Student: What is the target, and what are we starting from?
Target, a DsbA family protein from Streptomyces nitrosporeus: MSDSTSAAPVVLDAWFDLECPDCHQALTDVHALRARYGDRLEIRLRHFPLEKHKHAYAAAQAAEEAVAQGLGWPYAEAVLARTAGLARGGEPVLLEVARRLGLDAEEFDTALIDGRHLLIVDADQAEGKAIGVTGTPTYVIGDQRLDGGKSQEGLRARIEEIADRLLADRD
Starting binder, a nanobody: EVQLVESGGGLVQPGGSLRLSCVGSGRSLSDYAMGWYRQAPGQEPEFLARILIDGRTNYADSVKGRFTISRDLAKSTVYLQMDYLKPEDTAVYYCNAITSRFAEEAWGQGTQVTVSS

Computed backbone of the complex, before any changes:
């Protein structure tokens, strides 16, 4: 007996590099979008580790281990708060973030060694390249790609414009 | 928004035990990874224990074997059982709730635990 239905959320793919300071800056917009749209907007973390960021590939794999443990976004956001520390300290920083959040950090170390999440990260990176992602942050919503790599000014307003249109069209 | 209220703190002798409670309201605790932290004056907050949404538990090395986190979802309550208490455990203890969807956290007001003769 179903007494109500709700429309599926509008999906915003956030193509992020977890060693990228611009992606840390982008969290202000991510938080504002969550506050405005709630469950009507699903913000997905998509991995696009840039080759110039020495530890971004490991950080993406660590974030997937956090997803497996049920705290993907909390982990990703905590790593983003430490991009300079990650650049200097490498994988030990990834384990410390896991410990501070109360995740199983021994499993994180194992996952980075055995590469269990490599295929997920590689598939995201390949998909990002195929749809034209060249820098981070890059957002994809309603088949539109919005590049935040050079400037994030006005980007949230544009995302809101597209989201509002997509939500209105399905009513 | 989940609201958290801790209780059960107090004065206890070294070697003693204490059980902290954290009652949640506003939302089901089943949607949150619940945890306990503590903070002594002039120190950074220290992670102690987490119970994940699926029920798995993790502990800081400093309290493994002495502290046990558990929950009773029907009573909207999370517990921290603390055994073999030491003077170094003296701190304000905080209950924490974090959702799997983002890093926003809810915190309780804290409850004082003092371990002294």
């Amino acid at each position: 007996m179903s007494d109500s239905t709700s429309a599926a959320p509008v999906v915003l793919d956030a193509w992020f590099d977890l060693e990228c300071p611009d992606c840390h800056q982008a969290l202000t917009d991510v938080h504002a979008l969550r506050a405005r749209y709630g469950d009507r907007l699903e913000i997905r973390l998509r991995h696009f580790p840039l080759e110039k960021h020495k530890h971004a590939y490991a950080a993406a794999q660590a974030a997937e281990e956090a997803v497996a443990q049920g705290l993907g976004w909390p982990y990703a956001e905590a790593v983003l708060a430490r991009t300079a520390g990650l650049a200097r300290g490498g994988e030990p920083v990834l384990l410390e973030v896991a410990r501070r959040l109360g995740l199983d950090a021994e499993e994180f170390d194992t996952a980075l060694i055995d590469g269990r999440h490599l295929l997920i990260v590689d598939a995201d990176q390949a998909e990002g390249k195929a749809i034209g992602v060249t820098g981070t942050p890059t957002y994809v919503i309603g088949d539109q790609r919005l590049d935040g790599g050079k400037s994030q000014e006005g980007l949230r307003a544009r995302i809101e414009e597209i989201a509002d249109r997509l939500l209105a069209d399905r009513d | 928004e989940v609201q958290l209220v801790e209780s059960g703190g107090g004065l206890v002798q070294p070697g003693g035990s204490l059980r902290l409670s954290c009652v949640g309201s506003g939302r089901s605790l089943s949607d949150y990874a619940m945890g306990w932290y503590r903070q002594a004056p002039g120190q950074e907050p220290e992670f102690l224990a987490r119970i994940l949404i699926d029920g798995r538990t993790n502990y800081a090395d400093s309290v493994k074997g002495r502290f046990t986190i558990s929950r009773d979802l029907a009573k909207s309550t999370v517990y921290l059982q603390m055994d073999y208490l030491k003077p170094e455990d003296t701190a304000v203890y905080y209950c924490n709730a974090i959702t799997s969807r983002f890093a926003e956290e809810a915190w309780g007001q804290g409850t004082q635990v003092t371990v002294s003769s």

Tutor: DsbA-like proteins are typically thiol-disulfide oxidoreductases, and this sequence may be one domain of the full protein. Numbering is sequential along each chain. Keep in mind that all the structures and binding effects we discuss come out of a prediction model; none was measured at the bench.

Student: What does the site look like?

Tutor: It mixes helix and loop. The target offers greasy L71 and P74, charged R34, E77 and D104, and open backbone from A68 and from R100 to G102. In the starting model, the binder's CDR2 reaches that backbone through the side chains of R50, R56 and N58, while CDR3 covers R34, L71, P74 and E77.

Student: The first step joins three substitutions, L52I/I98F/F102L. What do the old residues do?

Tutor: Binder L52, in CDR2, makes only light contact with the target, around L71 and G102. In CDR3, I98 sits against L71 and P74, and F102 lies on R34. The triple variant is expected to be a much weaker binder, so the start remains the best design so far. The model gives no clear pose, so new contacts can't be read. Perhaps the larger F98 fits less well than isoleucine, but three changes arrive together and none can be singled out.

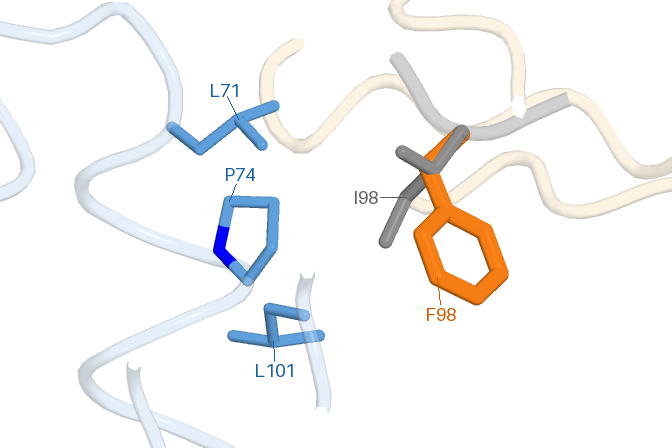
Close-up of I98F laid onto the earlier design's pose, with the old side chain gray, the new one orange and target residues L71, P74 and L101 blue. These views use one predicted model apiece and draw its polar contacts as dashes; the text goes by what most predictions agree on, which may be fewer bonds.

Student: Next comes I98R/A103V, both in CDR3.

Tutor: I98 covers target L71 and P74, and A103 rests on P74 and E77. Predicted binding is much weaker, and the start stays in place. Again the pose is too uncertain to read. A likely factor is that R98 brings positive charge to a greasy patch, though A103V may share the blame.

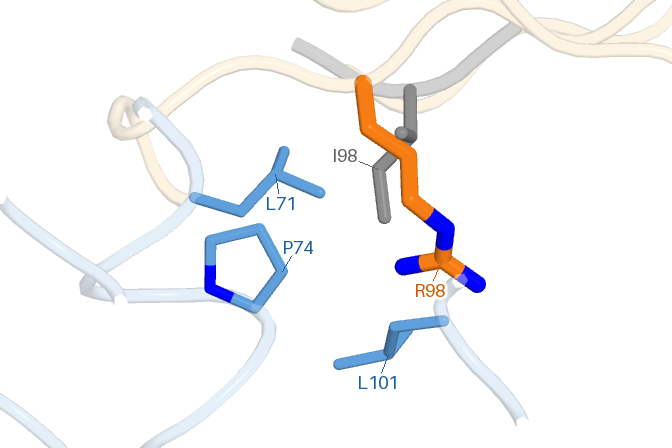
Close-up of I98R, with target residues L71, P74 and L101.

Student: Then R50Y/R101H?

Tutor: In CDR2, the R50 side chain hydrogen-bonds to the backbone of target L101 and also lies on G102. In CDR3, R101 uses its own backbone to bond with R34. The modelled interface deteriorates badly, and the substitutions are dropped. No dependable contacts replace the old ones. Tyrosine lacks arginine's long, charged side chain, which may cost the L101 bond, but R101H is mixed in.

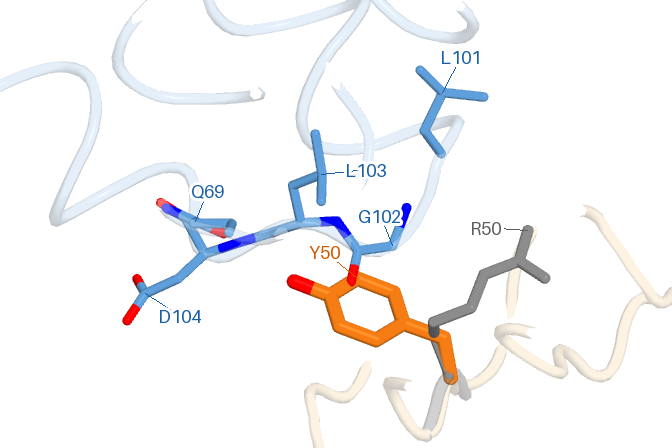
Close-up of R50Y laid onto the earlier design's pose, with target residues Q69, L101, G102, L103 and D104.

Student: The next step changes three CDR3 neighbours, S100P/R101V/F102W.

Tutor: S100 only grazes the stretch from G70 to P74, R101 has its backbone bond to R34, and F102 covers R34. This variant is a better predicted binder and becomes the best design so far. P100 keeps the same light contacts, and V101 lightly touches R34, W73 and P74 without the backbone bond. W102 now covers V30, R34 and W73. The larger aromatic surface probably helps, although the three changes aren't separated.

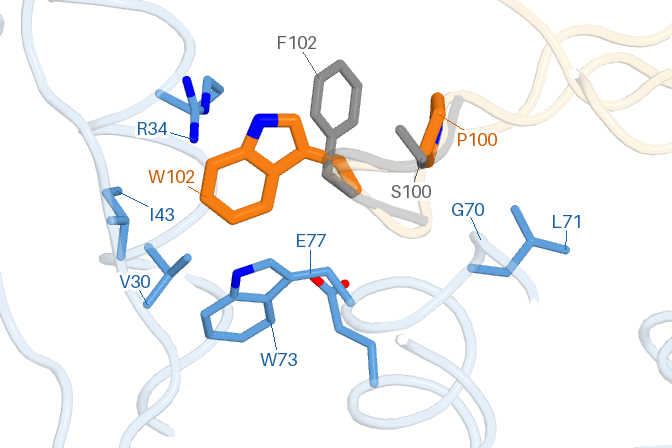
Close-up of S100P and F102W, with target residues V30, R34, I43, G70, L71, W73 and E77.

Student: On that design, what about N58Y/P100A?

Tutor: N58, in CDR2, bonds through its side chain to the backbone of G102 and sits against G102 and D104. P100 has its light contacts along G70 to P74. The pair is expected to be a much weaker binder, so it isn't kept. The model commits to no pose. Tyrosine is much bulkier than asparagine and may not fit there, but P100A could also contribute.

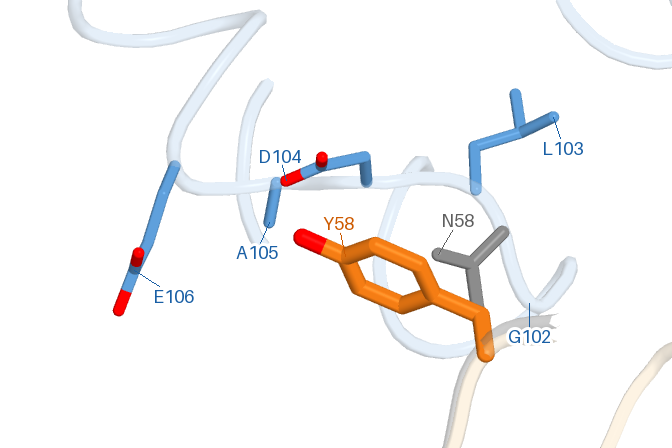
Close-up of N58Y laid onto the earlier design's pose, with target residues G102, L103, D104, A105 and E106.

Student: And L52I/N58K/W102Y?

Tutor: By now L52 rests on L71, N58 holds G102 and D104, and W102 covers V30, R34 and W73. Predicted binding is much weaker, and the best design so far is unchanged. New contacts can't be trusted. Lysine's positive charge near D104 evidently doesn't rescue the variant, and it may be that N58's small, neutral side chain is hard to replace. The step can't say which substitution does the harm.

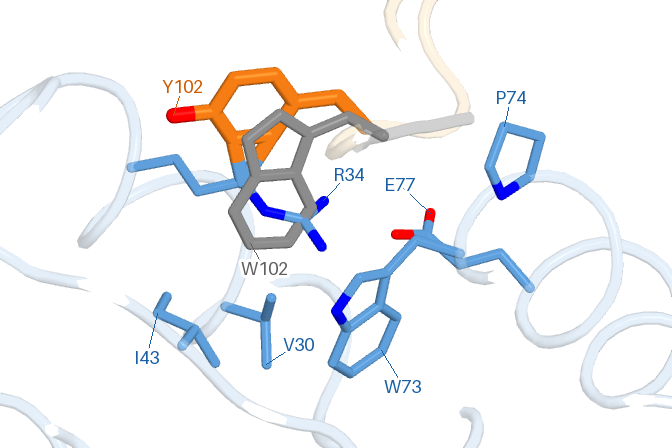
Close-up of W102Y, with target residues V30, R34, I43, W73, P74 and E77.

Student: Next is R50S/V101Q.

Tutor: R50 bonds to the L101 backbone and lies on G102, while V101 lightly touches R34, W73 and P74. The result is a much poorer predicted binder, and it is set aside. Here there are contacts to compare: S50 bonds to the G102 backbone instead of L101's, Q101 keeps only a light touch on R34, and N58 loses its packing against G102. Serine is probably too short to replace arginine's reach, though V101Q is not ruled out.

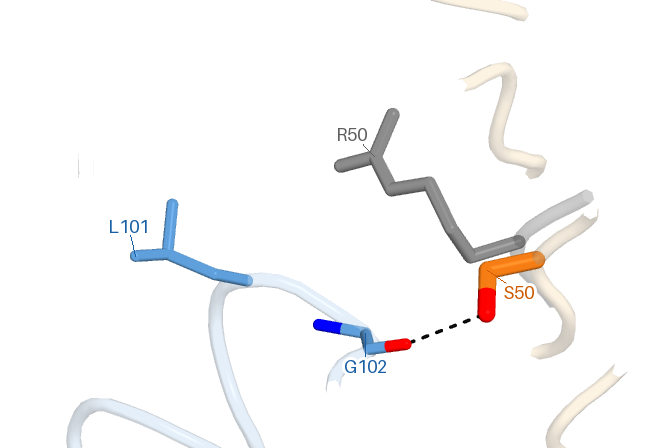
Close-up of R50S, with target residues L101 and G102.

Student: What of N58R/A103P?

Tutor: N58 again holds G102 and D104, and A103 sits against P74 and E77. The modelled interface deteriorates sharply, so neither substitution carries forward. No clear pose emerges. Arginine is longer than asparagine and charged, a plausible misfit, but A103P changes the other end of the interface at the same time.

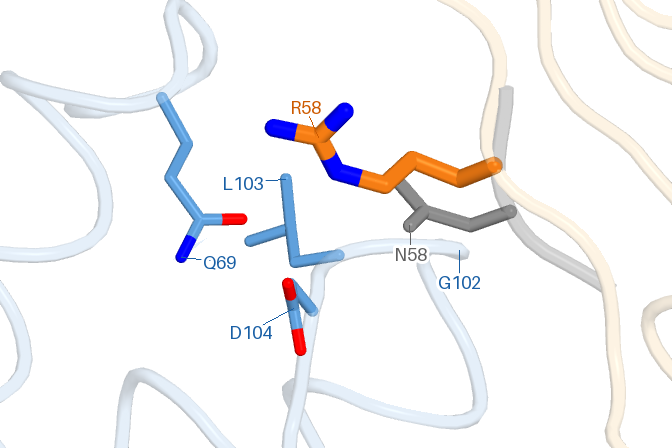
Close-up of N58R, with target residues Q69, G102, L103 and D104.

Student: Then T99N/W102Y, both in CDR3.

Tutor: T99 brushes L71 and P74, and W102 covers V30, R34 and W73. This pair is expected to be a stronger binder, and it becomes the best design so far. N99 brushes only P74. Y102 makes a backbone bond to R34 and stays against it, A103 gains W73, and N58 gives up its packing on G102. Tyrosine keeps an aromatic ring in a smaller side chain, which may suit the spot, but the contacts don't fully explain the gain.

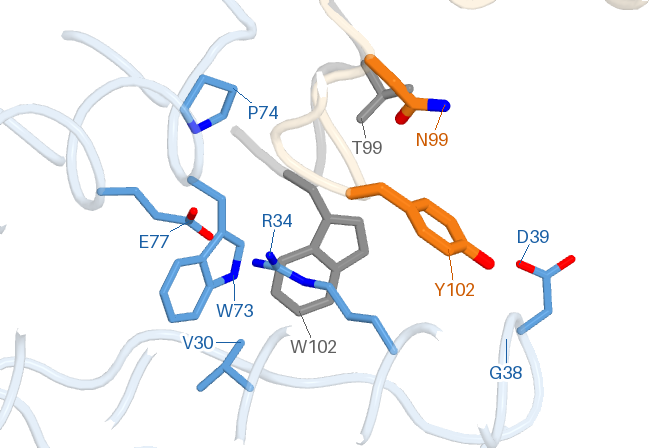
Close-up of T99N and W102Y, with target residues V30, R34, G38, D39, W73, P74 and E77.

Student: Now CDR2 takes two, L52N/N58D.

Tutor: L52 rests on L71. N58 bonds to the G102 backbone and sits against L103 and D104. Predicted binding is much weaker, and the best design so far stands. The pose is unclear. D58 would put negative charge beside negatively charged D104, a probable penalty, while N52 swaps a greasy side chain for a polar one.

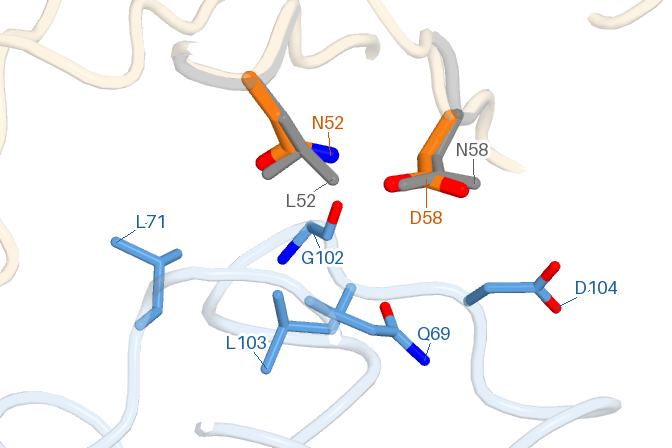
Close-up of L52N and N58D laid onto the earlier design's pose, with target residues Q69, L71, G102, L103 and D104.

Student: And A33L/N58D/Y102F?

Tutor: A33, in CDR1, touches L71; N58 has the contacts just described; Y102 holds R34. The triple is a much poorer predicted binder and is not kept. Without a reliable pose, the charge clash at D104 remains a reasonable suspicion, not an isolated cause.

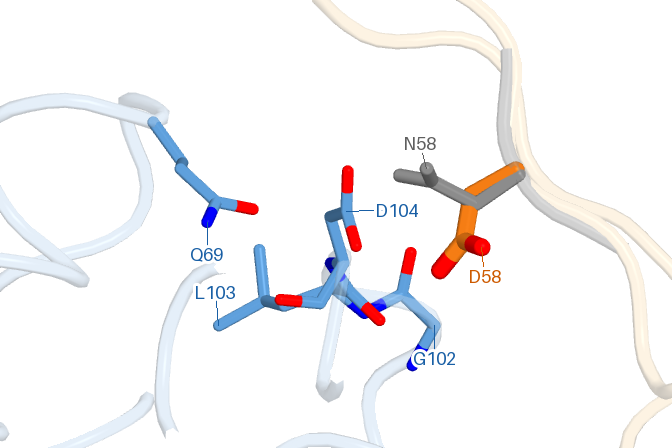
Close-up of N58D laid onto the earlier design's pose, with target residues Q69, G102, L103 and D104.

Student: The next step is M34L/L52F.

Tutor: M34, in CDR1, has no steady target contact, and L52 rests on L71. The modelled interface improves, giving a new best design so far. L34 still touches nothing steadily, but F52 spans Q69, L71 and L103. R56 shifts its bond from the A68 backbone to Q69's, N58 adds the L103 backbone, and Y102 reaches G38. A33 and R50 each lose some packing. Phenylalanine's larger greasy surface likely accounts for much of the gain, though M34L comes with it.

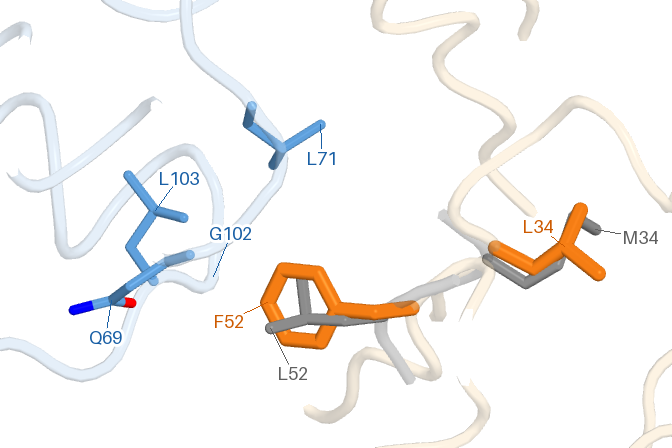
Close-up of M34L and L52F, with target residues Q69, L71, G102 and L103.

Student: What does F52S/V101Q do?

Tutor: F52 covers Q69, L71 and L103, while V101 only grazes R34 and W73. Predicted binding is much weaker, so F52 and V101 stay. S52 has no steady contact. Q101 gains a backbone bond to R34 and P100 packs against P74, yet these don't compensate. Serine is small and polar, so losing the greasy cover is the likeliest cost.

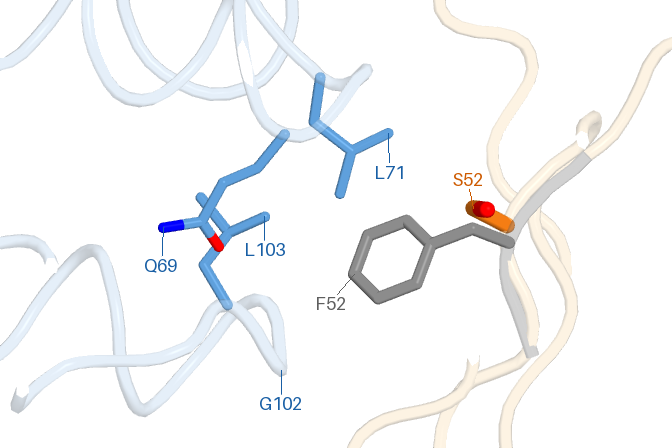
Close-up of F52S, with target residues Q69, L71, G102 and L103.

Student: And F52R/Y102L?

Tutor: F52 has those same three contacts. Y102 bonds to R34 through its backbone and to the D39 backbone through its side chain, and lies on R34 and G38. The variant is expected to be a much weaker binder and is discarded. R52 keeps only Q69, and L102 keeps R34 but loses G38 and D39. Charged arginine probably suits L71 and L103 poorly, while leucine lacks tyrosine's polar group; the two effects can't be separated.

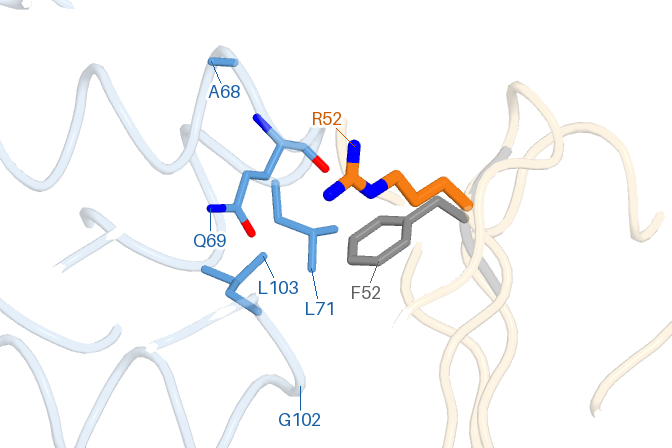
Close-up of F52R, with target residues A68, Q69, L71, G102 and L103.

Student: Next, N58D/N99R.

Tutor: N58 bonds to the backbone of G102 and L103 and sits against D104; N99 barely meets P74. The modelled interface deteriorates greatly, and the best design so far is retained. No settled pose appears. Negative charge facing D104 is again the likelier problem, with N99R as a possible contributor.

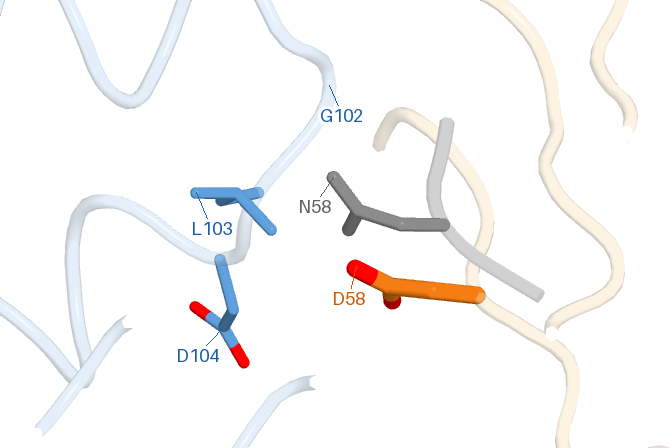
Close-up of N58D, with target residues G102, L103 and D104.

Student: Which design ends up best overall?

Tutor: The one carrying M34L/L52F/T99N/S100P/R101V/F102Y relative to the start. It is a far better predicted binder than the starting design, with a confidently modelled interface.
Final binder: EVQLVESGGGLVQPGGSLRLSCVGSGRSLSDYALGWYRQAPGQEPEFLARIFIDGRTNYADSVKGRFTISRDLAKSTVYLQMDYLKPEDTAVYYCNAINPVYAEEAWGQGTQVTVSS

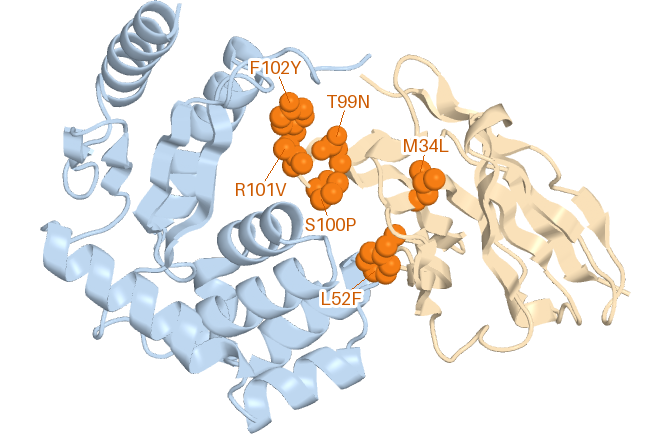
The whole final complex, with the target pale blue, the binder pale orange and the side chains that differ from the start as orange spheres.

Student: So what does this target want from a binder?

Tutor: The predictions favor a large, greasy aromatic at 52, covering Q69, L71 and L103; the polar or charged replacements tried there all come with much weaker predicted binding. They favor keeping N58, small and neutral, on the G102 and L103 backbone: tyrosine, lysine, arginine and aspartate all sit in losing variants, though always with companions. Arginine at 50 reaches the L101 backbone, and neither tyrosine nor serine appears to replace it. R56 and framework Y37 also hold backbone, at Q69 and R100, while framework E44 pairs its charge with R100; none of these three is tested by substitution.

In CDR3, an aromatic at 102 suits the R34 region, with tyrosine in the final design also reaching G38 and D39. Compact, greasy I98 and small A103 serve L71, W73, P74 and E77, and the replacements tried there fare badly, again never alone. Above all, avoid placing charge on the greasy patch or negative charge beside D104, and treat each lesson as a prediction still awaiting experiment.